Engineer: The target is the YtzC protein from Bacillales: MATRKSMDDFFQQCEDVIRFAQNEYNEANKQEHYNNDNYTEALNKIEETYNDLTGLAHSANGQQREQLHRMRLQLQQIQNSMILLDQ

The starting antibody Fv, with heavy (HC) and light (LC) chains each numbered sequentially, is: VH: QITLKESGPTLVKPTQTLTLTCSFSGFSLATSGIAVGWIRQPPGKALEWLALITGRDYKYHTTSLKTRLTISKDTSKNQVVLTMTNMDPVDTATYYCARLLLDSDTDAIFYDIWGQGTTVTVSS VL: ELVLTQPPSVSAAPGQKVTISCSGSSTDFAYLKVSWYQQLPGTAPKLLIYDNNKRPSGIPDRFSGSKSGTSATLGITGLQTGDEADYYCGTMVGLSAQWVFGGGTELTVL

This is the structural model for those sequences.
């Protein structure tokens, strides 16, 4: 079972991954010859974080479930855009 | 002019492996924001999404058929290949390939150009 | 797993308006972008609407789309006999680029 501190740390990790991924997507979208290393790292972190989210949903309270739901949707949306943009 | 065209056998026996090729022109999978997918339609039934491949070689398959589907590409030939194992009469359908586009203005993702389809009959 | 539900059939007279609904089984659908496809008899599907309400070049403005909550709607005004077709909604859902189509709606123009 996740503790309150453990869940708070996880939410922060998710926010950081979303922010990192959004930045890489935005930079790749602006540039013709974007460096892929951070882009690939962001994609890997999205997948890891999404899997962790799925595992934690069972132990979350109602408020936490709503936040996990929103983060799951954000991760899905940015991942799908990133996989198509990546050349 | 963007076009896609499906090719392959029109008749396959049960248990055999189906291999379909999508040959396209007017675009390249090396272009950002583009992928190619496969969709099938049994006679008189709804469209069923099967698989997708991107220029970076990301590959995705519908969950129910994942163990039976393989998708690959040859970017230099503008071709995408779908392989489906252990064919059964219920797999009789028209098979389409189509271009998936990420629109840079809206971030919307949709199938914008479709091939004409190829009908595959699975019969003993 | 998201399921998109459409009415099996709709009908209206030439010149009239019809709407075709697409309802998502999950609240996730409220946040997803919908596209609509027309399949004339014996032909491949053709894109009509993307991003819920946008028309690609060449699609006349009598075709429209909207989306509110977990329901999307395709509207067709000034119905013509050439509009007789099957209509599908579709969206990308979930991690790993999964795609889903609705069950399709057969439009008859009487």

Analyst: All structures and binding outcomes here are computational estimates, not measurements.

Engineer: HC A30 grazes target Q87, while HC Y58 lies against target L43, I83 and D86, hydrogen-bonding to D86. What do HC A30S and Y58I together do to predicted affinity?

Analyst: They sharply reduce predicted affinity, and no reliable pose emerges. Losing the tyrosine's ring and hydroxyl is a plausible cause, though the mutations aren't separated.

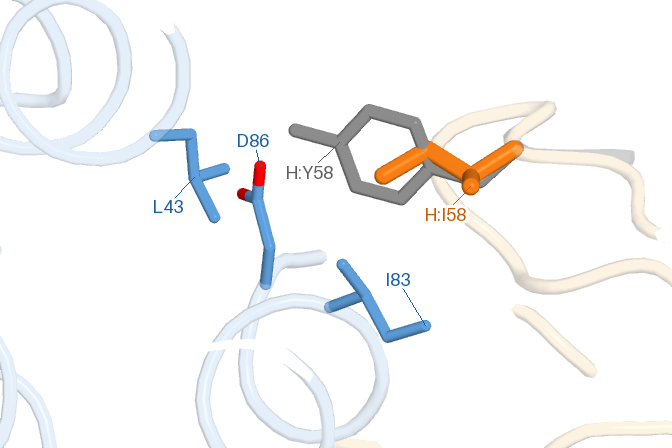
HC Y58I on the parent's pose, with the old side chain gray, the new one orange, and target L43, I83 and D86 blue. Only one of the repeated predictions is pictured each time, with dashes for its possible hydrogen bonds; the text follows the consensus of the predictions, so the two can differ.

Engineer: The backbones of HC G33 and LC A97 hydrogen-bond to target L84 and N80, respectively. Should HC G33N with LC A97Y go into affinity maturation?

Analyst: No; the pair seems to undermine modelled binding. Both positions still bond to those partners, and the tyrosine meets target Q79 and I83. However, target D86 loses its salt bridge to HC R56 and hydrogen bond to HC Y58, perhaps because added bulk displaces them.

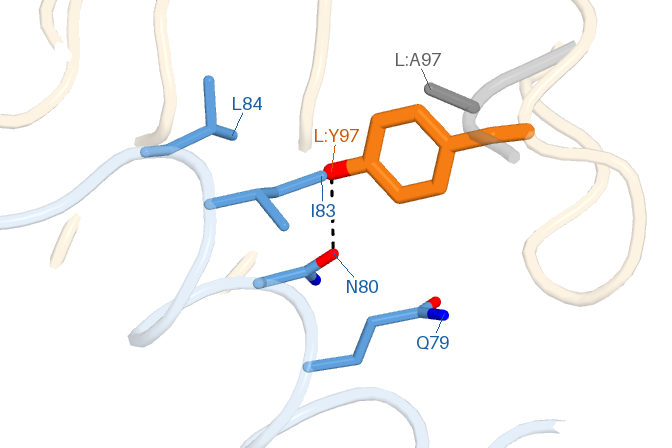
LC A97Y near target Q79, N80, I83 and L84, with the parent overlaid on the variant's pose.

Engineer: HC A35, in CDR-H1, only brushes target L84. Would ordering A35Y give me a better binder?

Analyst: No, a far worse one is predicted, with no dependable pose. There is probably no room for a ring.

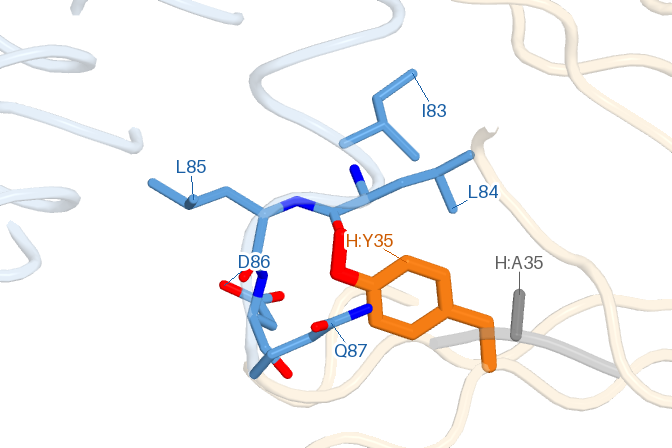
HC A35Y beside target residues I83 through Q87.

Engineer: LC M92, in CDR-L3, rests on target N80. Is M92V predicted to bind more tightly than the parent sequence?

Analyst: Yes, it is predicted to, and it becomes the parent sequence. Valine only skims target Q76 and N80, but LC S96 gains hydrogen bonds to target Q79 and N80. The shorter side chain may let the loop settle against the helix.

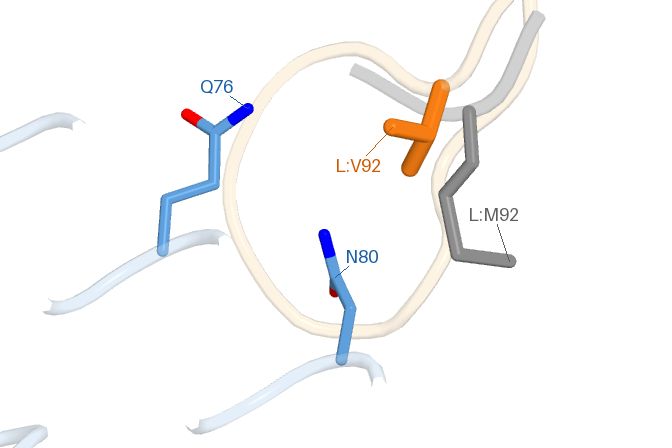
LC M92V with target Q76 and N80.

Engineer: HC I34 grazes target L84, and LC Y31 leans on target L73. Is HC I34F plus LC Y31Q expected to bind less well?

Analyst: Yes, it is predicted to bind less well. Those contacts persist, but hydrogen bonds from HC S32 to target L85 and from LC S96's side chain to target Q79 disappear, suggesting small loop movements.

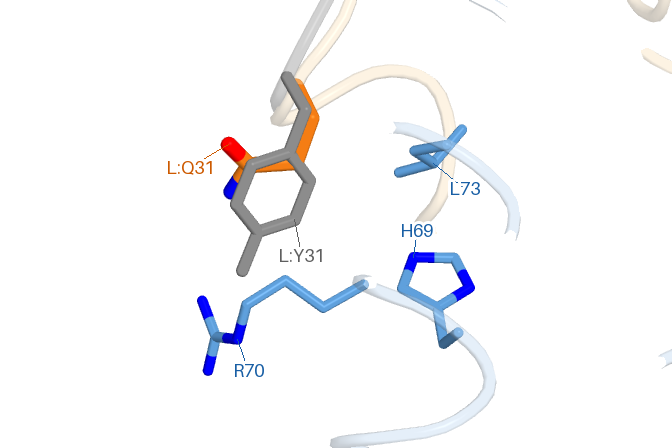
LC Y31Q with target H69, R70 and L73.

Engineer: HC T54 hardly reaches target I83 and L84, and LC V92 skims target Q76 and N80. How do HC T54L and LC V92I affect predicted affinity?

Analyst: They lower computed affinity. Leucine packs against target I83 and L84, and isoleucine against N80, but LC G94 loses its backbone bond to target Q76. The extra bulk may prop CDR-L3 away.

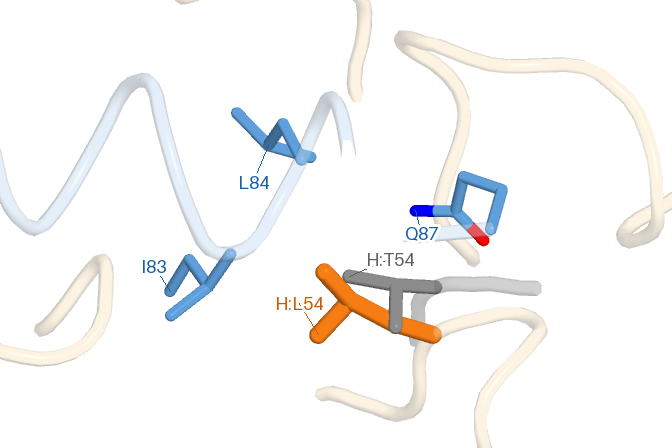
HC T54L with target I83, L84 and Q87.

Engineer: HC G55 brushes target Q87, and HC D107 hydrogen-bonds to target Y25. Should HC G55Y with D107R go forward?

Analyst: No; predicted binding suffers badly. Tyrosine bonds to target L85's backbone and arginine still bonds to Y25, but the pose shifts, and HC R56 loses its salt bridge to target D86. Either bulk or charge reversal could be responsible.

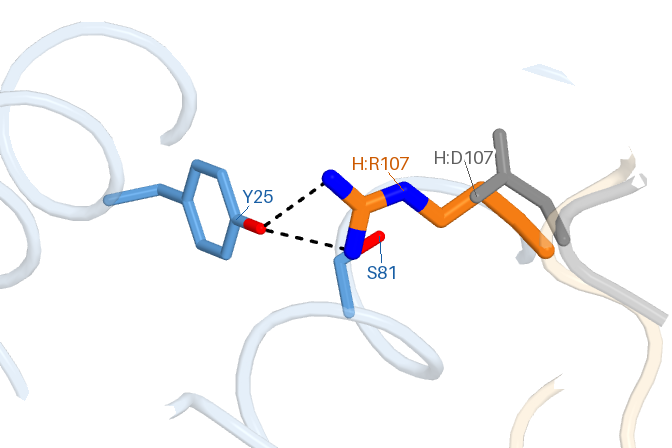
HC D107R near target Y25 and S81, with the parent overlaid on the variant's pose.

Engineer: HC A30 grazes target Q87, and HC S104 has no consistent contact. Would HC A30S plus S104T give me a better binder?

Analyst: Yes, a better predicted binder, and both join the parent sequence. Serine remains peripheral, while threonine reaches target N29 from CDR-H3. Its added methyl may help, though neither mutation is tested alone.

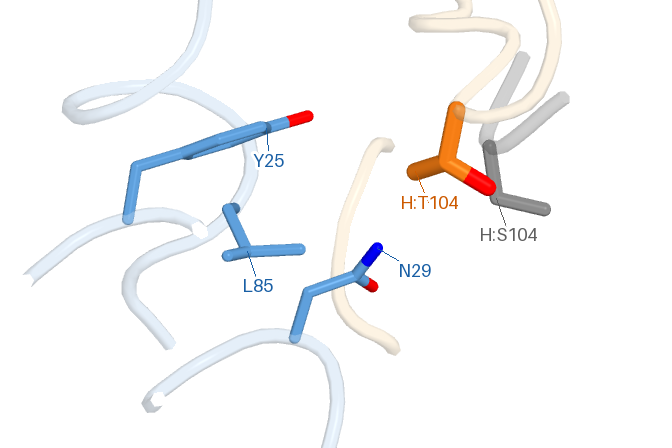
HC S104T with target Y25, N29 and L85.

Engineer: HC S32 touches target L85 and bonds to its backbone; HC T104 meets target N29. Is HC S32P with T104P predicted to bind more tightly?

Analyst: No; modelled binding is weaker. HC P32 contacts target L85 and Q87 but cannot donate a hydrogen bond, and HC P104 loses target N29. Either loss might matter.

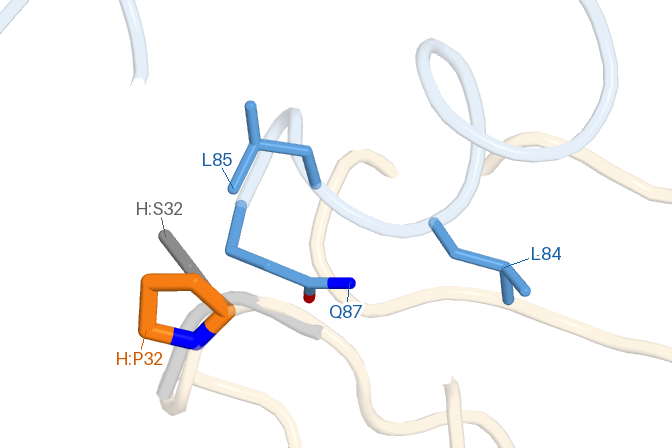
HC S32P with target L84, L85 and Q87.

Engineer: LC D28, in CDR-L1, hydrogen-bonds to target H69 and forms a salt bridge with R72. Would you expect D28S to bind less well?

Analyst: Yes, its predicted binding is much weaker. Serine loses both interactions and merely brushes target L73. This patch appears to need the negative charge.

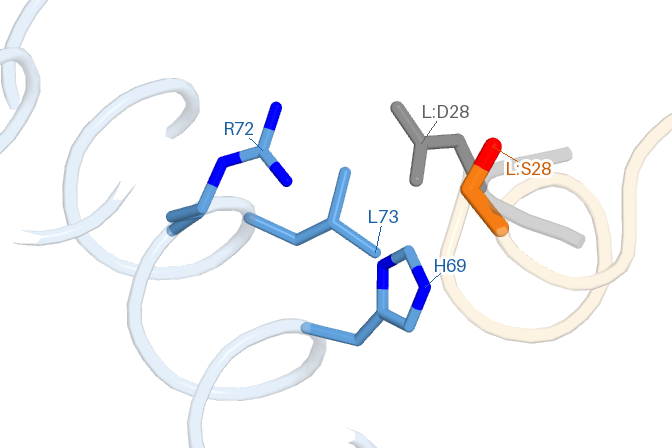
LC D28S with target H69, R72 and L73.

Engineer: HC L102, in CDR-H3, sits against target S81 and L84. What does L102W do to modelled affinity?

Analyst: It greatly reduces predicted affinity. Tryptophan also reaches target N80 and L85, but HC I109 loses target N80, and CDR-L3 loses contacts with target Q76 and E47. The large ring probably crowds its neighbors.

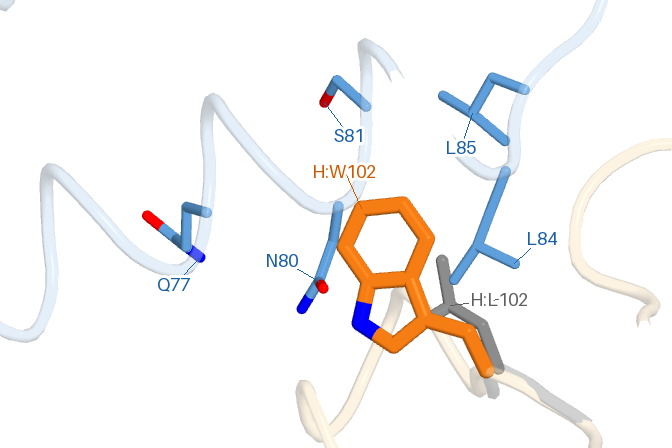
HC L102W near target N80, S81, L84 and L85, with the parent overlaid on the variant's pose.

Engineer: HC D107 bonds to target Y25, and LC L95 lies against target E47, Y50, Q76 and Q79. Should HC D107Q with LC L95P enter affinity maturation?

Analyst: Optional; computed binding seems unaffected, so the parent sequence stays. Glutamine rests on target Y25 and bonds to S81, while proline keeps only target Y50 and Q76. Gains and losses may cancel.

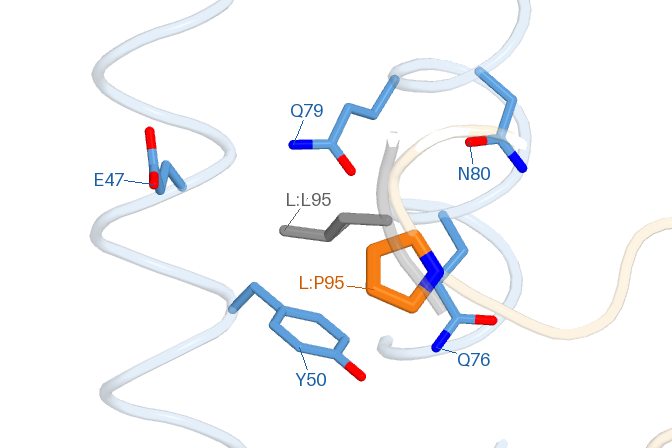
LC L95P with target E47, Y50, Q76 and Q79.

Engineer: LC D28 engages target H69 and R72, while LC V93 grazes target Q76. Would ordering LC D28S plus V93D improve my binder?

Analyst: No, the prediction is far worse. Serine contacts target L73, aspartate finds no stable partner, and CDR-L3 loses backbone bonds to target Q76 and Q79. An acid here apparently cannot replace the one removed.

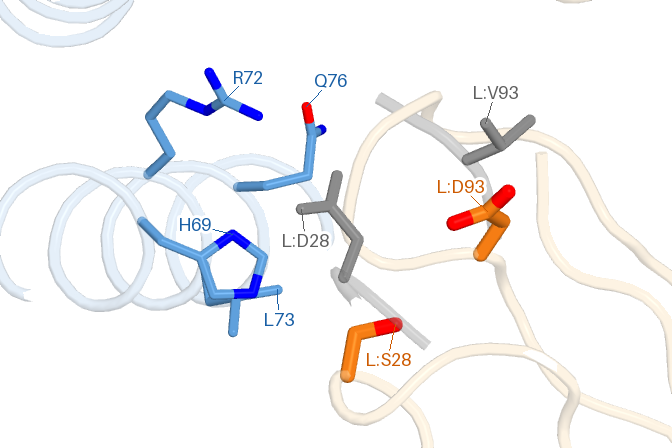
LC D28S and V93D with target H69, R72, L73 and Q76.

Engineer: HC L102 contacts target S81 and L84, and LC G94's backbone bonds to target Q76 and N80. Does HC L102S with LC G94V tighten modelled binding?

Analyst: No; predicted binding is much weaker, without a trustworthy pose. Serine may sacrifice hydrophobic packing, or valine may distort a turn that needs glycine.

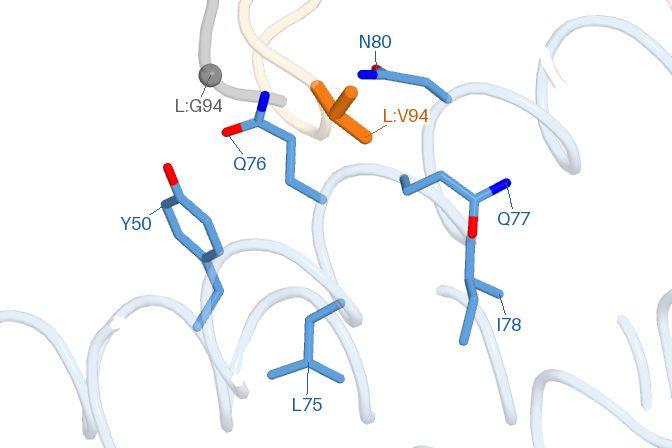
LC G94V on the parent's pose, near target Y50, Q76 and N80.

Engineer: HC S32 touches and bonds to target L85, and HC I34 grazes target L84. Is HC S32P plus I34L expected to bind less well?

Analyst: No, it is predicted to bind better, and both mutations enter the parent sequence. Proline rests on target L85 and Q87 without the hydrogen bond, leucine still only grazes L84, and HC L102 gains target Y25. CDR-H1 may be better shaped. The earlier S32P setback could therefore reflect T104P, or the absence of I34L.

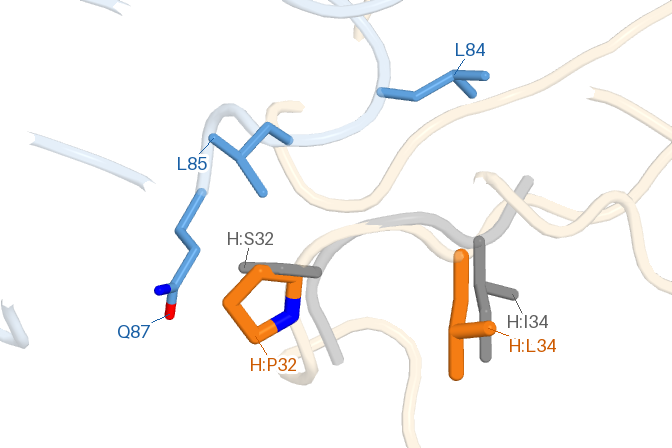
HC S32P and I34L with target L84, L85 and Q87.

Engineer: HC L102 now contacts target Y25, S81, L84 and L85, and HC D107 bonds to target Y25. What do HC L102Y and D107M do to predicted affinity?

Analyst: Modelled affinity falls steeply. Tyrosine bonds to target S81 and methionine meets Q77, but both leave target Y25, and HC Y58 loses target D86. An aromatic residue at HC 102 may again be too large, though D107M could contribute.

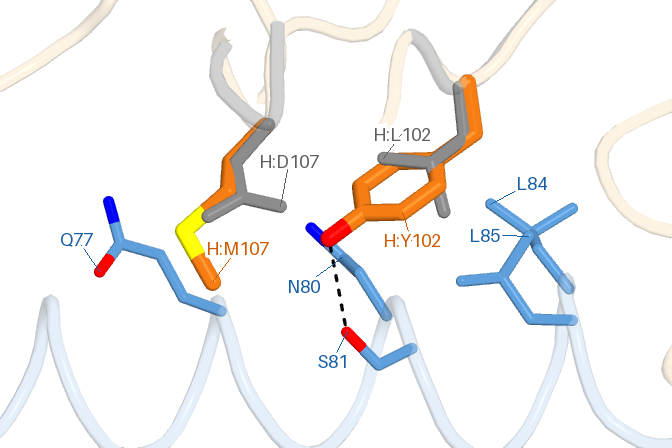
HC L102Y and D107M near target Q77, S81, L84 and L85, with the parent overlaid on the variant's pose.

Engineer: Which design ranks best overall?

Analyst: The one carrying HC A30S, S32P, I34L and S104T with LC M92V, predicted to bind far better than the start: VH: QITLKESGPTLVKPTQTLTLTCSFSGFSLSTPGLAVGWIRQPPGKALEWLALITGRDYKYHTTSLKTRLTISKDTSKNQVVLTMTNMDPVDTATYYCARLLLDTDTDAIFYDIWGQGTTVTVSS VL: ELVLTQPPSVSAAPGQKVTISCSGSSTDFAYLKVSWYQQLPGTAPKLLIYDNNKRPSGIPDRFSGSKSGTSATLGITGLQTGDEADYYCGTVVGLSAQWVFGGGTELTVL

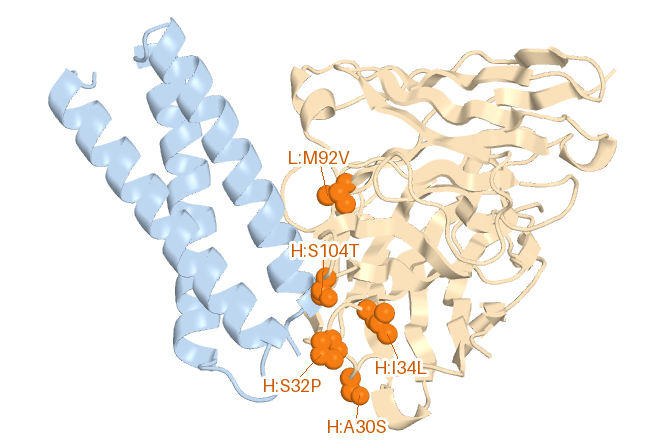
The final complex, with the target pale blue, the binder pale orange, and side chains that differ from the start as orange spheres.

Engineer: What does this target want from a binder?

Analyst: The predictions favor hydrophobic cover around target I83 to L85, supplied by HC Y58, Y60, L100, L102 and I109, with leucine the best residue tried at HC 102. Polar anchors surround it: HC Y58 bonds to target D86, HC G33 to the backbone of target L84, and acidic LC D28 pairs with target R72. The backbone of LC G94, S96 and A97 holds target Q79 and N80, apparently helped by a compact valine at LC 92.

They also favor HC P32 with L34, and HC S30 with T104, though only as pairs. They disfavor large rings at HC 35 and 102, removing the charge at LC 28, and added bulk that gains local contact at the expense of hydrogen bonds elsewhere.